Substitutions in a minibinder against a bacterial DUF132 protein

The target is a bacterial protein containing DUF132, or possibly one domain of it: MTKVVLDTNVFVSAIITPQGKSARILRLVWEGKIQMVTSADIMSEIRDVLLYSKIRKYHLRTPEQIETYLEDVVGFSEVTCGQLKIDAVKSDPADNKIIECALEGNVDFIISGDRHLLNLINYQGIKIVAPSTFLESITD

The starting minibinder: SDEEAEEFLAFLKRNFGEEPPPEEKEIYRKAGREKLEELRRQGLSPSEIKQELMQYLFRIYKKNRQ

All structures and outcomes here come from a model's predictions rather than from measurement, and real binding may differ.

Trial 1. Q51L, in the binder's third helix, ranks higher than the starting design. The glutamine lies against target F76 and hydrogen-bonds to that residue's backbone and to target Q35. Leucine gives up the hydrogen bonds and keeps only the contact with F76. A nonpolar side chain probably suits the aromatic ring better, and hydrogen bonds that merely replace bonds to water often add little. The Q51L design becomes the template, the best so far and the one on which the next trial is built.

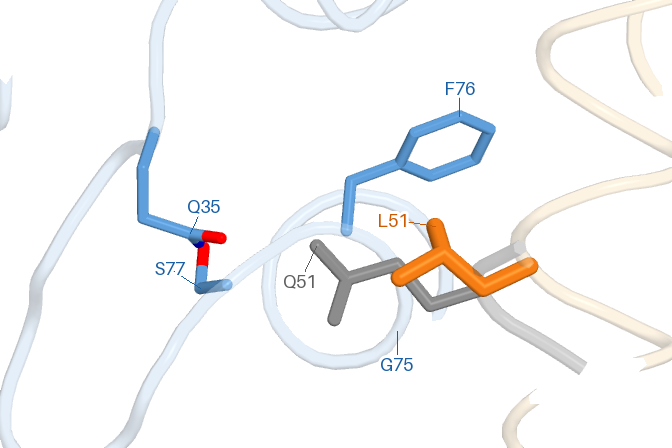
Q51L beside target Q35 and F76, with the old side chain in gray, the new one in orange and the target's residues in blue. The close-ups each come from a single predicted structure, whose polar contacts are dashed; a bond that most other predictions lack is treated as absent in the text.

Trial 2. With Q55N the design is much less likely to bind, by the model. In the template, Q55 of the third helix hydrogen-bonds to the backbone of target V29 and rests against target E31, G32 and F76. Asparagine offers the same amide on a side chain one carbon shorter, and the binder can no longer be placed with confidence. Reach seems to be what is missing, so Q55 stays.

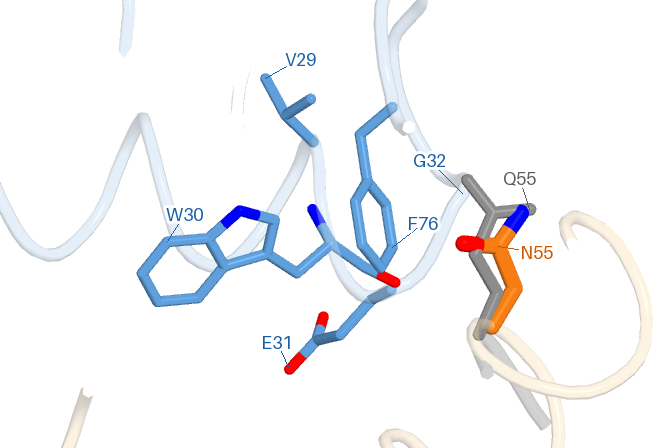
Q55N with target V29, W30, E31, G32 and F76.

Trial 3. N15I/L51Q ranks far below the template. No reliable complex is predicted. Binder N15, in the first helix, hydrogen-bonds to target D72, which isoleucine cannot do. Since L51Q simply restores the original residue, this variant is the starting design plus N15I. Undoing the leucine should cost something, but the starting design does dock, so the loss of the pose points to the isoleucine, perhaps because it leaves a carboxylate facing a nonpolar group. Neither substitution is kept.

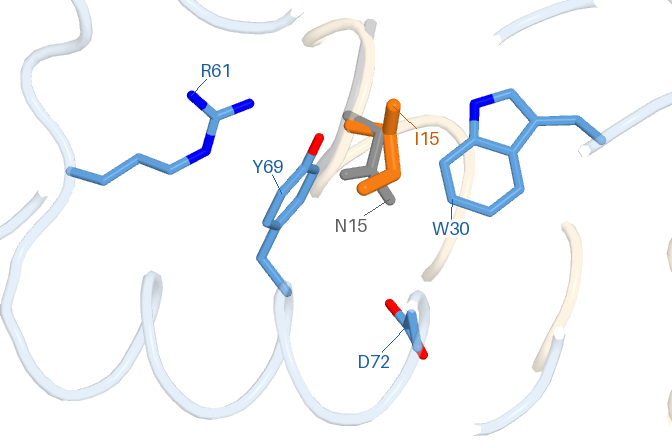
N15I with target W30, R61, Y69 and D72.

Trial 4. L57M leaves the ranking about where it was. Although position 57 is on the binder's third helix, neither leucine nor methionine makes a lasting contact with the target. Exchanging similar hydrophobic residues here gives the interface nothing new, and the template keeps L57.

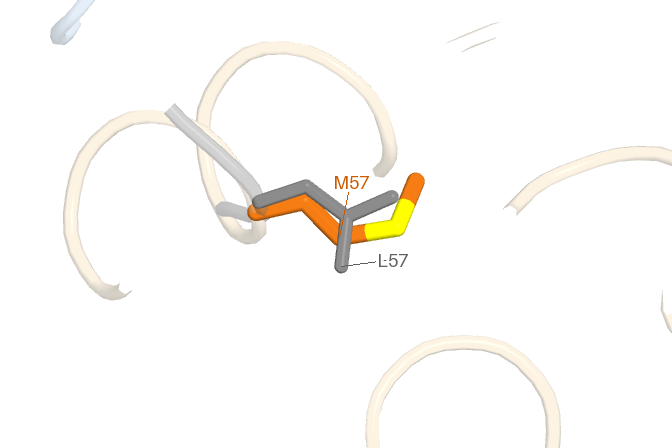
L57M, with no target residue near enough to be drawn.

Trial 5. F16K drops the design a long way in rank. The phenylalanine, on the binder's first helix, lies against target R27 and W30, and with lysine the model finds no convincing placement. The likely trouble is that a positive charge now sits next to an arginine, while the tryptophan loses a hydrophobic neighbor. The substitution is discarded.

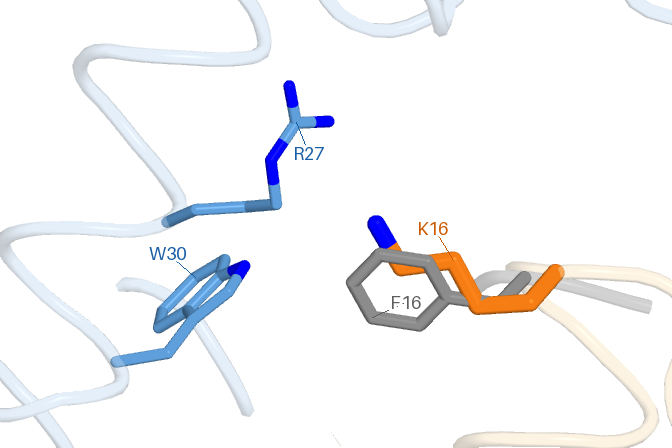
F16K, with the variant laid onto the earlier design's pose, beside target R27 and W30.

Trial 6. The model rates R14Y much less likely to bind. Binder R14, also in the first helix, forms a salt bridge with target D72 and leans on target T68. Tyrosine is large and can donate a hydrogen bond, but it is neutral and far less flexible, and the predicted pose becomes uncertain. Either the missing charge or the shape of the ring could be responsible. R14 remains.

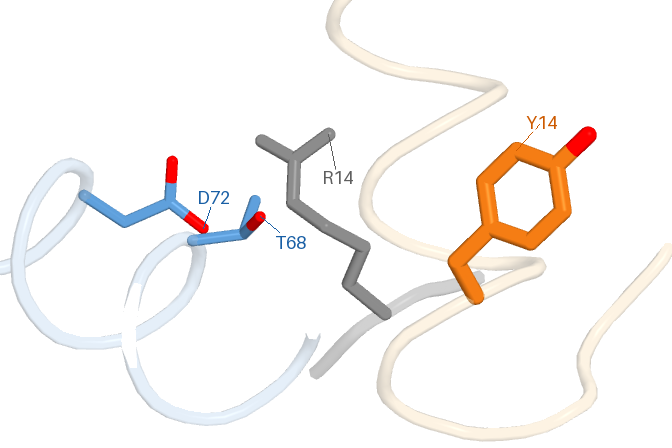
R14Y, with the variant laid onto the earlier design's pose, near target T68 and D72.

Trial 7. R14Q also ranks far lower than the template. Glutamine is flexible and polar, a gentler replacement than tyrosine, yet it too yields no dependable pose. That makes ring bulk a poor general explanation. What both replacements lack is the long, positively charged side chain that pairs with target D72, and this is probably what the site needs. The template is unchanged.

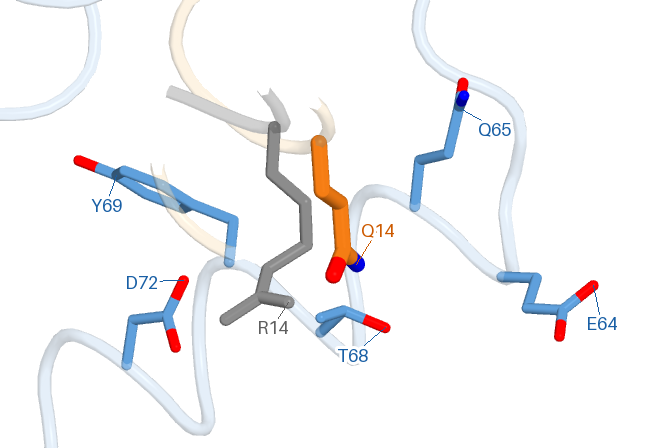
R14Q, with the variant laid onto the earlier design's pose, near target Q65, T68, Y69 and D72.

Trial 8. For R14I/K62M, binding is much less likely, by the model. Isoleucine removes the salt bridge to target D72. Methionine replaces a lysine in the binder's third helix that touches and ion-pairs with target E31 while sitting near the like charge of target K33. The complex is no longer predicted with confidence. The earlier results at position 14 suggest that R14I could account for this alone, so little can be said of K62M, and both are dropped.

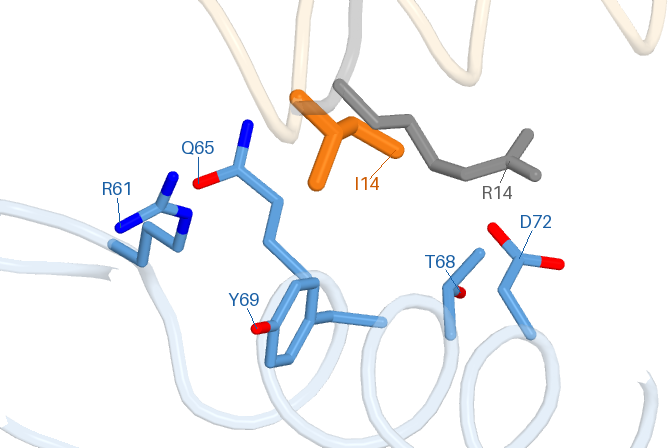
R14I with target R61, Q65, T68, Y69 and D72.

Trial 9. F16L/K62E ranks far higher than the template. Binder L16 touches target R27 and W30 just as the phenylalanine does, so an aromatic ring is not required there. At position 62 the charge is reversed: the lysine's salt bridge with target E31 and its unfavorable approach to target K33 both go, and the glutamate pairs with target R27 instead. It still rests on E31, now with like charges close together. The new ion pair, relief from K33 or a better fit of leucine could each contribute, but the substitutions arrive together and neither can be given the credit. Both enter the template.

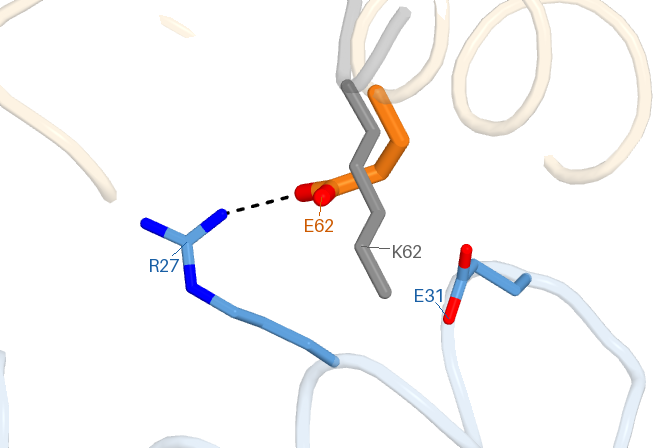
K62E between target R27 and E31.

Trial 10. N15K/F58Y falls far down the ranking. By now binder N15 touches target W30 as well as hydrogen-bonding to D72, and F58, in the third helix, lies against target R27, W30 and E31. The variant has no trustworthy pose. Lysine might seem a natural partner for D72, but it is longer than asparagine and adds a charge beside binder R14, while tyrosine brings a hydroxyl into a closely packed spot. Either could be at fault, and neither is carried forward.

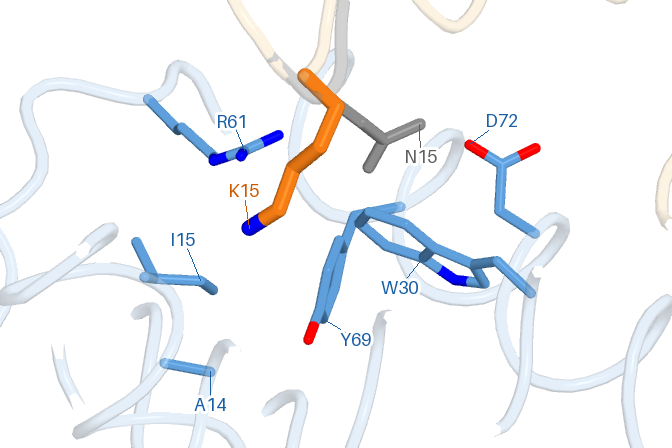
N15K, with the variant laid onto the earlier design's pose, near target W30, R61, Y69 and D72.

Trial 11. Q55R makes the design more likely to bind, by the model. The arginine keeps the glutamine's contacts with target E31 and G32, gives up the contact with F76 and the hydrogen bond to the V29 backbone, and hydrogen-bonds to target Q35 instead. The V29 bond is therefore dispensable. Taken with Q55N, this suggests that the position wants a side chain long enough to lie across the target's surface and find a polar partner. R55 joins the template, in which binder E62 no longer shows its salt bridge with target R27.

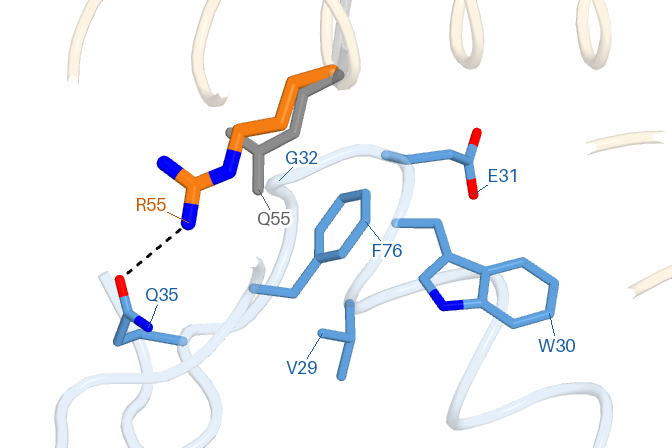
Q55R with target V29, E31, G32, Q35 and F76.

Trial 12. R59A ranks lower. Binder R59, one turn along the third helix from R55, lies against target E31 and hydrogen-bonds to its backbone, whereas alanine only grazes that residue. The penalty is plain, though the pose survives, which suggests that the arginine supports the interface without being essential to it. R59 is retained.

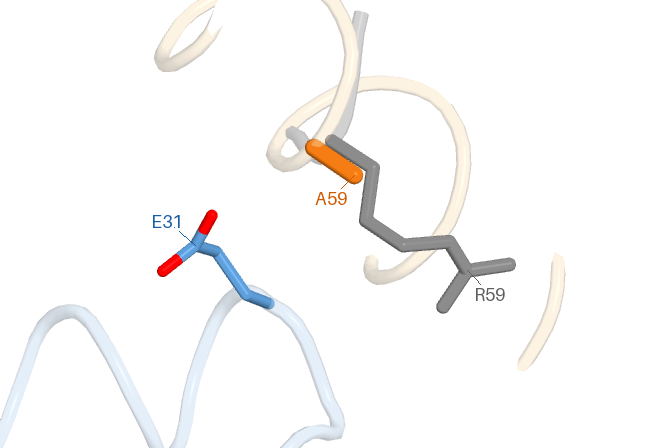
R59A next to target E31.

Trial 13. By the model, F58L/E62D is far less likely to bind. Both substitutions shrink a side chain on the third helix while keeping its general character, and the model cannot settle on a pose. Leucine may fail to cover target R27, W30 and E31 as the phenylalanine does. Aspartate holds its charge closer to the binder's backbone, may lose the packing on E31, and is less favorable in a helix. The two effects cannot be separated, and the template stands.

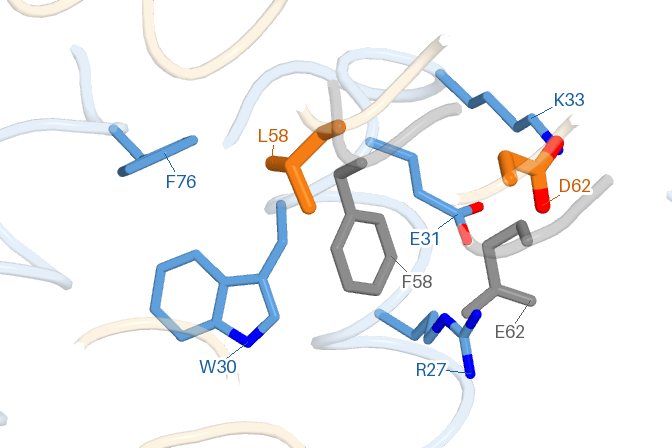
F58L/E62D with target R27, W30, E31, K33 and F76.

Trial 14. F11Y/F58Y ranks much lower than the template. The binder also adopts a different pose. In the template, F11 of the first helix lies against target W30, D72 and F76, and F58 meets W30 as well. In the variant, Y11 touches target T80 and hydrogen-bonds to the backbone of target E104, while Y58 rests on target C81 and Q83. The original site may have no room or partner for an added hydroxyl. F58Y has now appeared in two poor variants, though never alone, so the case against it is only circumstantial. Both phenylalanines stay.

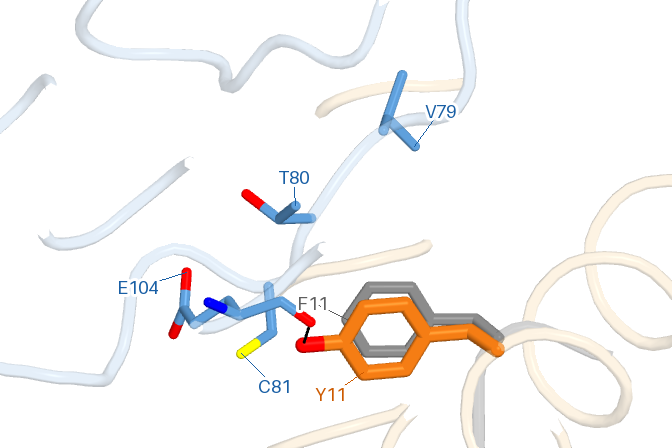
F11Y, with the old binder laid onto the new pose, near target V79, T80, C81 and E104.

Trial 15. With F11W/L16I the predicted likelihood of binding falls sharply. Tryptophan reaches the same target residues as F11, namely W30, D72 and F76, but isoleucine hardly meets W30, on which L16 rests. Binder N15 also shifts from target W30 to Y69. The larger ring may be displacing the first helix, or the beta-branched isoleucine may fit it poorly, and this trial cannot tell which. The pair is set aside.

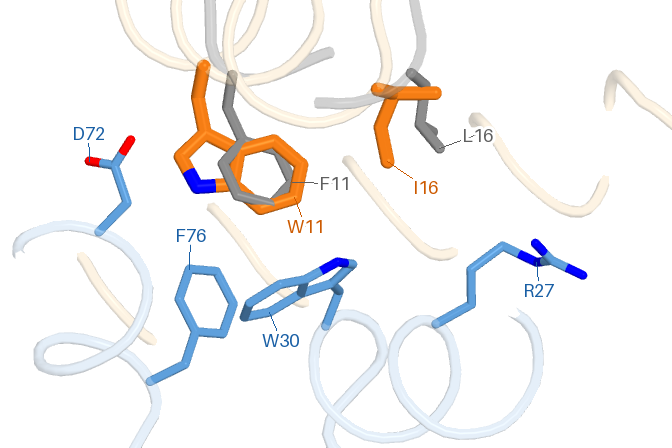
F11W/L16I with target R27, W30, D72 and F76.

Trial 16. E62Q ranks far lower. On contacts alone it looks attractive: glutamine still rests on target E31 and turns a like-charge approach into a hydrogen bond, and the only loss elsewhere is between binder N15 and target W30. These changes do not explain so large a fall. The negative charge may matter over a longer range, perhaps toward target R27, but that is conjecture. E62 is kept.

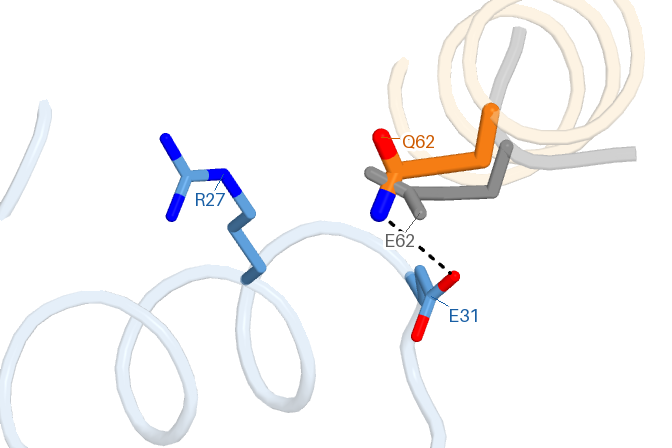
E62Q with target R27 and E31.

Trial 17. The E62F variant is much less likely to bind, by the model. The new ring spreads over target R27, W30 and E31, where the glutamate touches only E31, but its neighbors rearrange. Binder F58 leaves target R27 and picks up F76, and binder N15 and L16 both lose W30. The phenylalanine seems to compete for a surface that is already occupied. Like glutamine, it also removes the negative charge, which may be the shared cause. The template keeps E62.

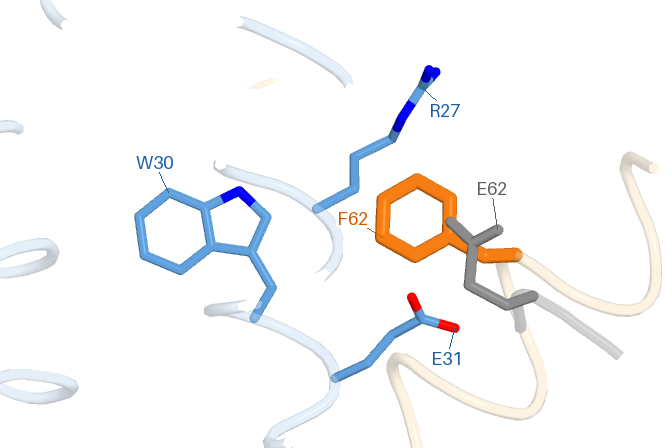
E62F with target R27, W30 and E31.

Trial 18. L16M ranks about level with the template. Methionine touches target R27 in place of W30, binder N15 loses W30 too, and binder R55 gains a contact with target F76. Position 16 evidently accepts more than one nonpolar side chain. Because the W30 contacts of positions 15 and 16 go here at no clear cost, their loss is unlikely to be the whole explanation for the three preceding trials. With nothing gained, L16 stays.

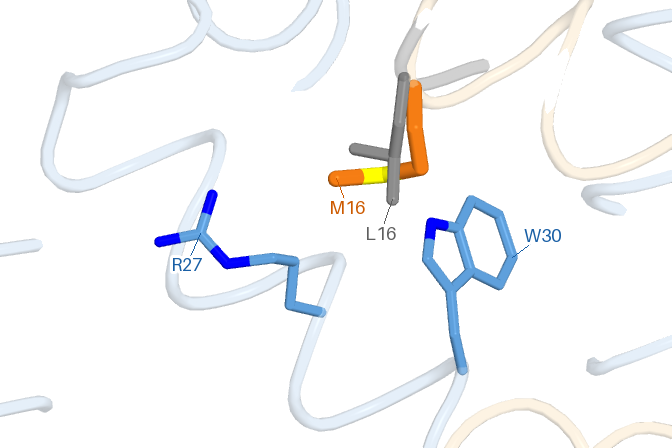
L16M with target R27 and W30.

The best design overall is the template from trial 11, which carries F16L/Q51L/Q55R/K62E. It ranks far higher than the starting design, and its interface is predicted with confidence.

Its sequence: SDEEAEEFLAFLKRNLGEEPPPEEKEIYRKAGREKLEELRRQGLSPSEIKLELMRYLFRIYEKNRQ

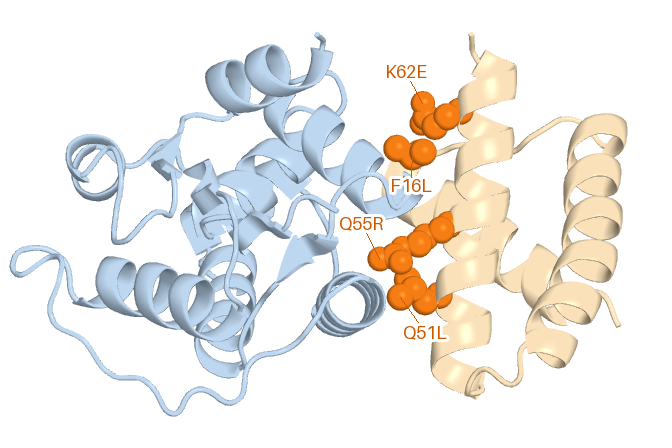
The whole final complex, with the target in pale blue, the binder in pale orange and the side chains that differ from the start as orange spheres.

For this target, the predictions favor a binder that covers target W30 and F76 with hydrophobic side chains from its first and third helices. Phenylalanines at binder positions 11 and 58 meet W30, and F11, L51 and M54 meet F76, with leucine preferred to glutamine at 51. Every variant that alters F11 or F58 ranks far lower, although each also carries another substitution. Position 16 does well with leucine or methionine, and lysine, which would sit beside target R27, is best avoided.

Around that patch the model favors particular polar partners. Target D72 takes a salt bridge from binder R14 and a hydrogen bond from N15, and neutral replacements at 14 or isoleucine at 15 cost the pose. Along target E31, G32 and Q35, long side chains are preferred, with arginine at both 55 and 59, while shortening them to asparagine and alanine respectively lowers the rank. At 62, glutamate is favored over glutamine or phenylalanine despite the nearby target E31, so removing an apparent repulsion or adding packing there is no assurance of better predicted binding.